How does a small protein hold on to a surface where oily, polar and charged side chains lie close together? Covering oily groups is favorable, but taking water away from a charge is costly unless a partner replaces it. That is the problem posed by this site on the rRNA-processing protein UTP23 homolog from Onchocercidae.

Here is the target: MKVKRYKRAKRIISIYRHNFNLEPPYQVLLDGTFAMAALQNKINLREQMPKYLNAEVDIRVTSCVLKELEKLGSALYGALHICRQFDVESCPHRPVRTAVECIKHMARRMKRRTTYFFATQDNELTEALKQIPGVPILFIKYNAILIDKPSEVTIQVNR

And here is our starting minibinder, 87 residues long: NKKDEEIKKELEELRELEEEMEKGFQEFMQQQQKEFQEDLKNNPGLSKKERKEMEKEFQEYLKEREKQFKRFLRRFIRGLLKQILNQ

Every structure and outcome we discuss is a model's prediction, and none has been measured. Mutations are always in the binder, and each mutant is built on and compared with the current lead, our best design so far.

How does K82H, in helix 2, compare with the starting design? It probably outperforms it. The start cannot be placed on the target with confidence, whereas the mutant can, with H82 resting against target N123 and hydrogen bonding to it. A compact ring may suit that amide better than a long, flexible lysine does. This mutant becomes the current lead.

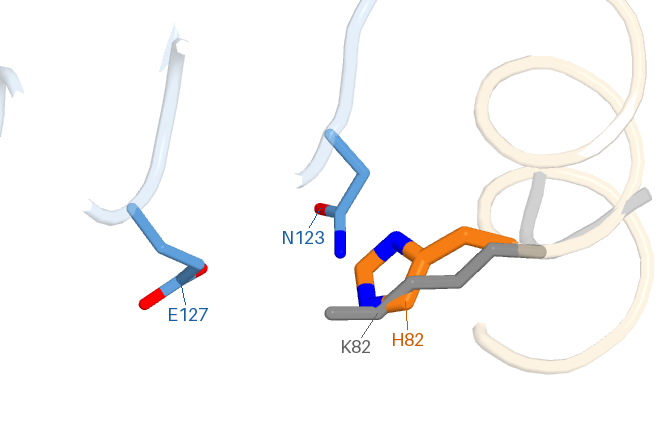
K82H is shown near target N123 and E127, with the old side chain in gray, the new one in orange and target residues in blue. Throughout, dashed lines are the polar contacts of just the one model drawn; the text goes by what most predictions agree on, which may be fewer bonds.

Briefly, what does F72M do to binding? It is predicted to impair it severely. From helix 2, F72 lies against target G32, T33, L69, L72 and L76; with methionine there, no reliable pose emerges. Both side chains are hydrophobic, which suggests that this patch also needs the breadth and rigidity of the ring. We keep F72.

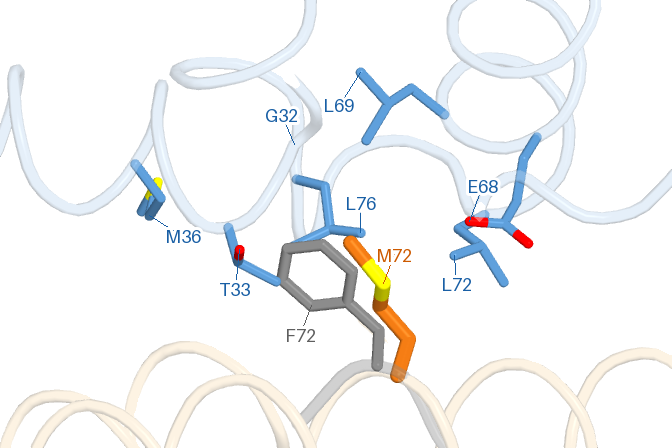
F72M is shown among target residues including G32, T33, L69, L72 and L76.

What happens to binding strength with F69W, R75T and L80S together, all in helix 2? Predicted strength falls sharply. In the current lead, F69 grazes target L72 and A75, and L80 grazes target Q121. Binder R75 does much more, forming salt bridges with target D31, E68 and D122 while lying against T33, V100 and D122. The mutant has no dependable placement. A short, neutral threonine cannot replace those bridges, so R75T is the likeliest cause, though the other mutations may contribute. None is kept.

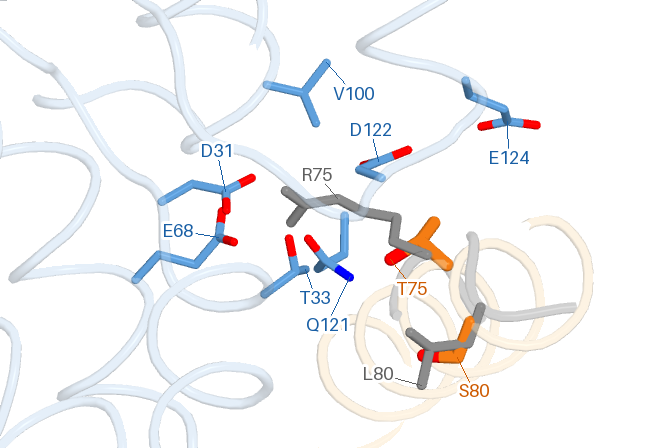
R75T and L80S are shown with target residues including D31, E68, Q121 and D122.

What is the expected effect of F28Y on binding? Positive. This helix 1 position sits against target G73 with either ring, and elsewhere binder F69 gains contact with target L76. The added hydroxyl shows no hydrogen bond to the target, so the benefit may come from a subtle change in how the helices sit. Y28 joins the current lead.

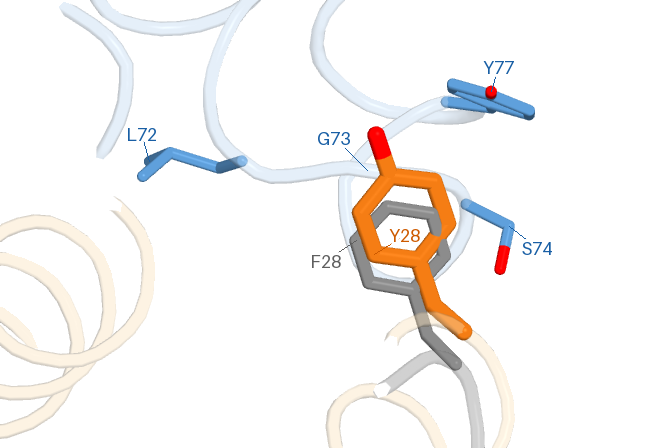
F28Y is shown beside target L72, G73, S74 and Y77.

Would D4E hurt how the binder sticks? No, it is predicted to have no real effect. Neither acid makes lasting contact with the target from this spot early in helix 1, and the charge is unchanged. D4 stays.

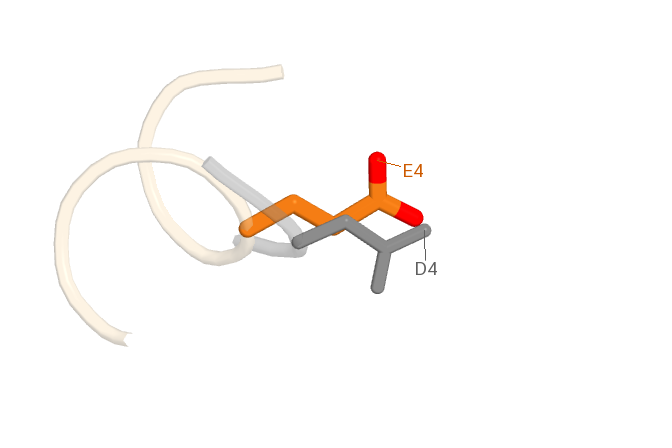
D4E is shown with no target residue near enough to draw.

How does a mutant with L17R and L80Y measure up to the current lead? It probably underperforms it. In helix 1, L17 leans on target Q40; arginine keeps that contact and adds hydrogen bonds to target Q40 and N41. In helix 2, L80Y trades a faint touch on target Q121 for a hydrogen bond to N41. Binder F25, Y28 and F76 gain contacts with target A75, L72 and Q40, respectively, but binder F69 leaves target L76, and binder Q83 loses its backbone hydrogen bond to target K141. Perhaps the new bonds fail to repay these losses and the cost of shedding water. We cannot apportion the blame, and both mutations are dropped.

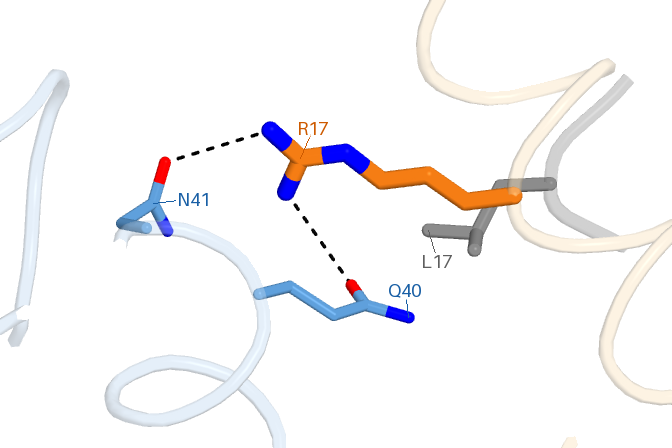
L17R is shown next to target Q40 and N41.

And Q68V, briefly? It improves predicted binding. In helix 2, Q68 only brushes target K71 and L72, while valine settles against target E68 and L72. Binder F25 also gains contact with target A75, and binder Y28 with target L72. A compact nonpolar group plausibly helps both helices close around that leucine. V68 is carried forward.

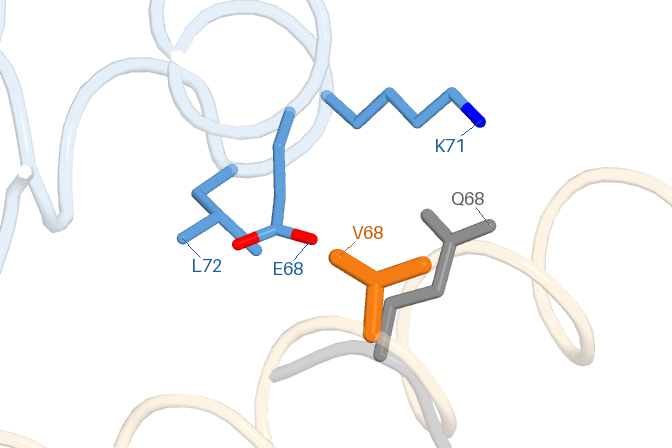
Q68V is shown with target E68, K71 and L72.

What impact do E38A and Q83L have on binding strength? In the model, it is essentially unaffected. Position 38, in helix 1, has no persistent target contact either way. In helix 2, Q83 hydrogen bonds to the backbone of target I140, and meets target K141 through both packing and a backbone hydrogen bond. Leucine gives up those bonds and lies against target F139 and K141. Binder Q87 gains contact with K141 too, but binder Y28 leaves target L72, and binder R65 loses its hydrogen bond to the backbone of target K71. Gains and losses may cancel, and the current lead stands.

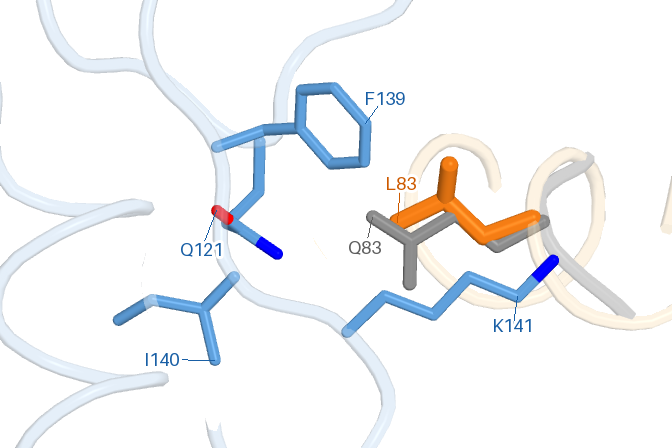
Q83L is shown near target Q121, F139, I140 and K141.

What, is the predicted effect of Q83L alone? Neutral. Leucine again exchanges glutamine's hydrogen bonds for contact with target F139 while staying against K141, and the same binder Y28 and R65 contacts disappear. So E38A was apparently not masking a benefit. Q83 remains.

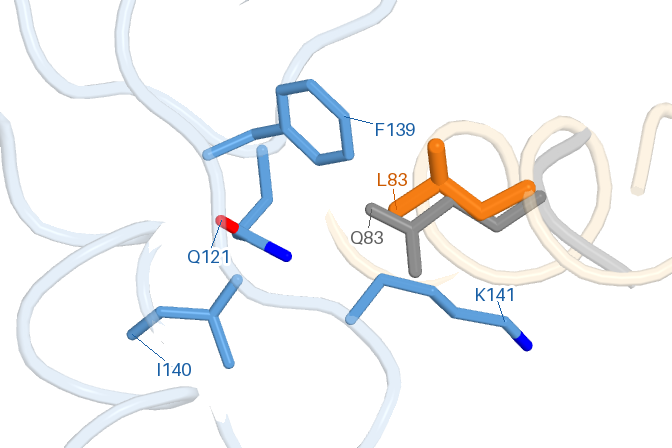
The single mutation Q83L is shown with target Q121, F139, I140 and K141.

Would K67Q with Q83N, both in helix 2, weaken the binder's hold? No, we expect little change. Position 67 has no settled target partner before or after. The shorter N83 loses the bond to target I140 but keeps both interactions with K141. Binder E64 gains contact with target K71 and binder N86 a backbone hydrogen bond to target K141, while binder Y28 slips off target L72. The I140 bond looks dispensable, but neither mutation is adopted.

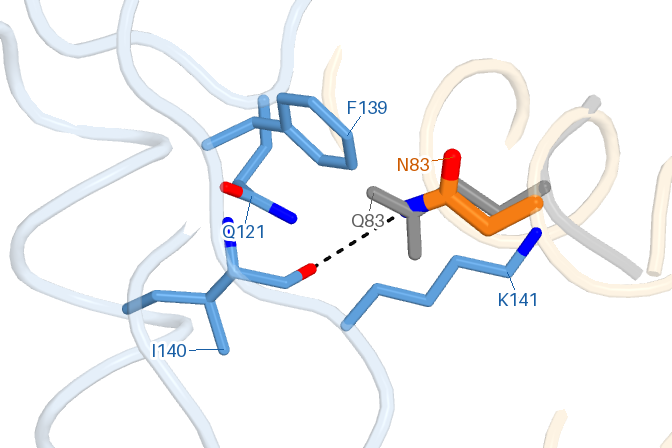
Q83N is shown beside target Q121, F139, I140 and K141.

How does R75K with F76L fare against the current lead? It probably underperforms it by a wide margin. These helix 2 neighbors do different jobs: R75 bridges target D31, E68 and D122, and F76 covers target T33, M36 and A37. With both changed, the model finds no convincing pose. Lysine keeps the charge but lacks arginine's broad fan of hydrogen bond donors, and leucine stays oily but lacks the ring. Either loss, or both, could be responsible. R75 and F76 stay.

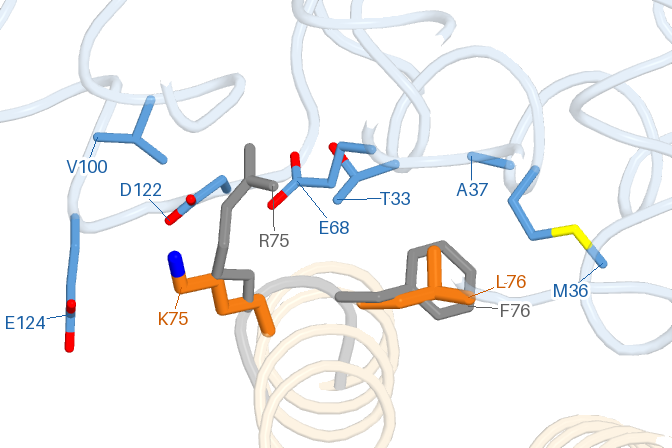
R75K and F76L are shown with target residues including T33, M36, A37, E68 and D122.

In short, what does G24A do for binding? Nothing appreciable, by prediction. In helix 1, glycine hardly reaches target A75, and alanine's methyl group makes fuller contact. However, binder F25 loses target A75, binder Y28 loses target L72, and binder R65 loses its bond to the target K71 backbone. The gain seems to be offset, so the current lead is unchanged.

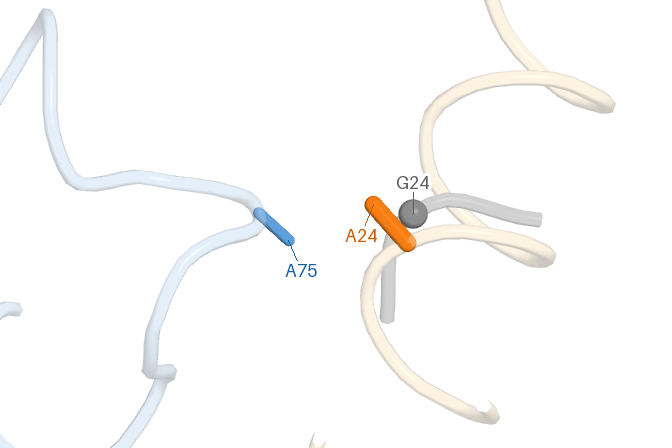
G24A is shown next to target A75.

How does binding strength respond to E22K, E66R and Q83L together? Computed strength increases. Positions 22, in helix 1, and 66, in helix 2, have no stable target contact before or after. L83 gives up the bond to target I140 and gains contact with F139, this time keeping both the packing and the backbone hydrogen bond with K141. Elsewhere, binder R74 forms a salt bridge with target E124. Since Q83L alone was neutral, the charge reversals probably contribute, perhaps by making the binder more attractive to the target's acidic groups. All three enter the current lead.

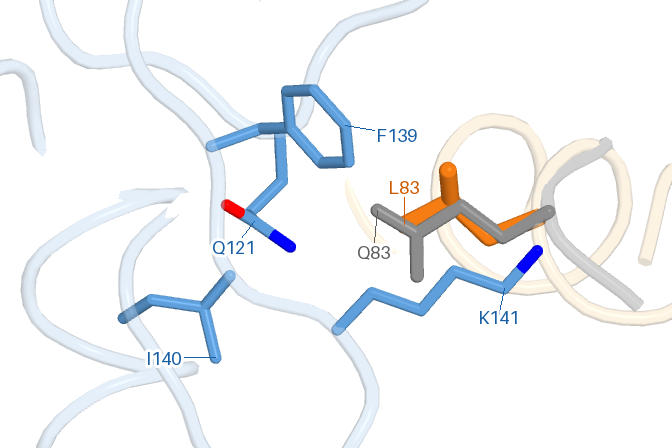
Q83L is shown among target Q121, F139, I140 and K141.

What is the modelled effect of G24A with M54H? Positive. Alanine again turns a glancing touch on target A75 into packing, now without the earlier losses. Position 54, in helix 2, holds no regular target contact as either residue. The contacts cannot tell us whether M54H helps indirectly or the changed background lets alanine pay off. Both are kept.

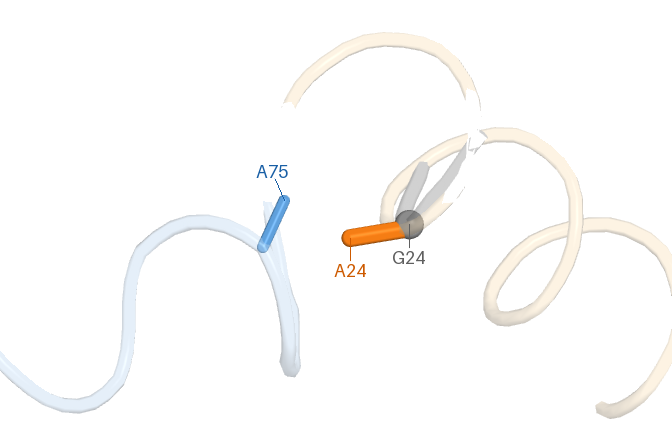
G24A is shown with target A75.

Would R65L and F72K, both in helix 2, hurt how the binder sticks? Yes, they are predicted to hurt badly. R65 lies along target K71 and hydrogen bonds to its backbone, while F72 covers the patch around target L69, L72 and L76. The mutant cannot be placed reliably. Leucine's side chain cannot donate a hydrogen bond, and lysine would bring a charge among oily groups. Given F72M, losing the ring may be explanation enough, though R65L is not tested alone. Both are discarded.

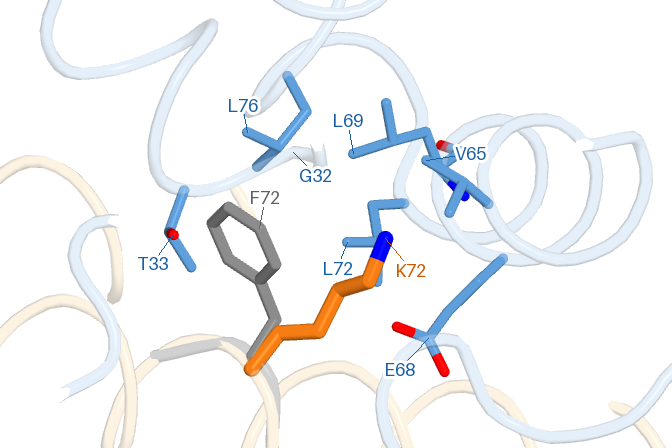
F72K, laid onto the earlier design's pose, is shown among target residues including G32, T33, L69, L72 and L76.

The best design overall therefore carries E22K, G24A, F28Y, M54H, E66R, Q68V, K82H and Q83L. It is predicted to bind far better than the start, with a confidently modelled interface.

Its sequence is: NKKDEEIKKELEELRELEEEMKKAFQEYMQQQQKEFQEDLKNNPGLSKKERKEHEKEFQEYLKERRKVFKRFLRRFIRGLLHLILNQ

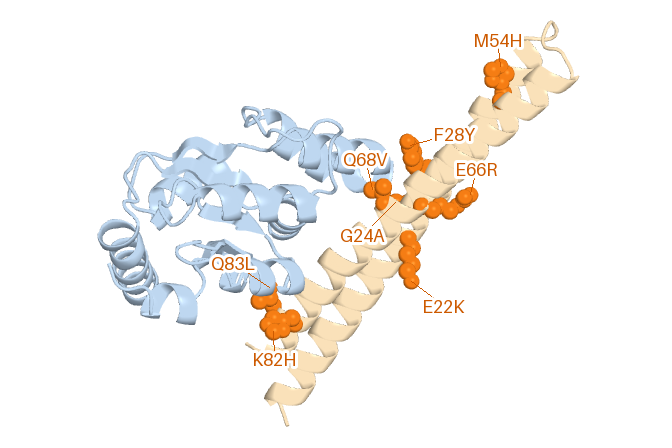
The whole final complex is shown with the target in pale blue, the binder in pale orange and side chains that differ from the start as orange spheres.

So what does this target want? The predictions favor an interface built on binder helix 2, with phenylalanine at 72 on the target's leucine patch, arginine at 75 among target D31, E68 and D122, and phenylalanine at 76 over target T33, M36 and A37. Of these, only F72 is tested alone. Around them, single mutations support a compact hydrophobic valine at binder position 68, tyrosine at 28, and histidine at 82 facing target N123.

The favored design also pairs its E10, E64, R71 and R74 with target K141, K71, E68 and E124, respectively. Binder position 83 accepts glutamine, asparagine or leucine, while alanine at 24 and positive charges at 22 and 66 are supported only in combinations. The predictions argue against replacing the central rings or arginine, even with similar side chains, and against introducing R17 and Y80 together, despite the hydrogen bonds they add.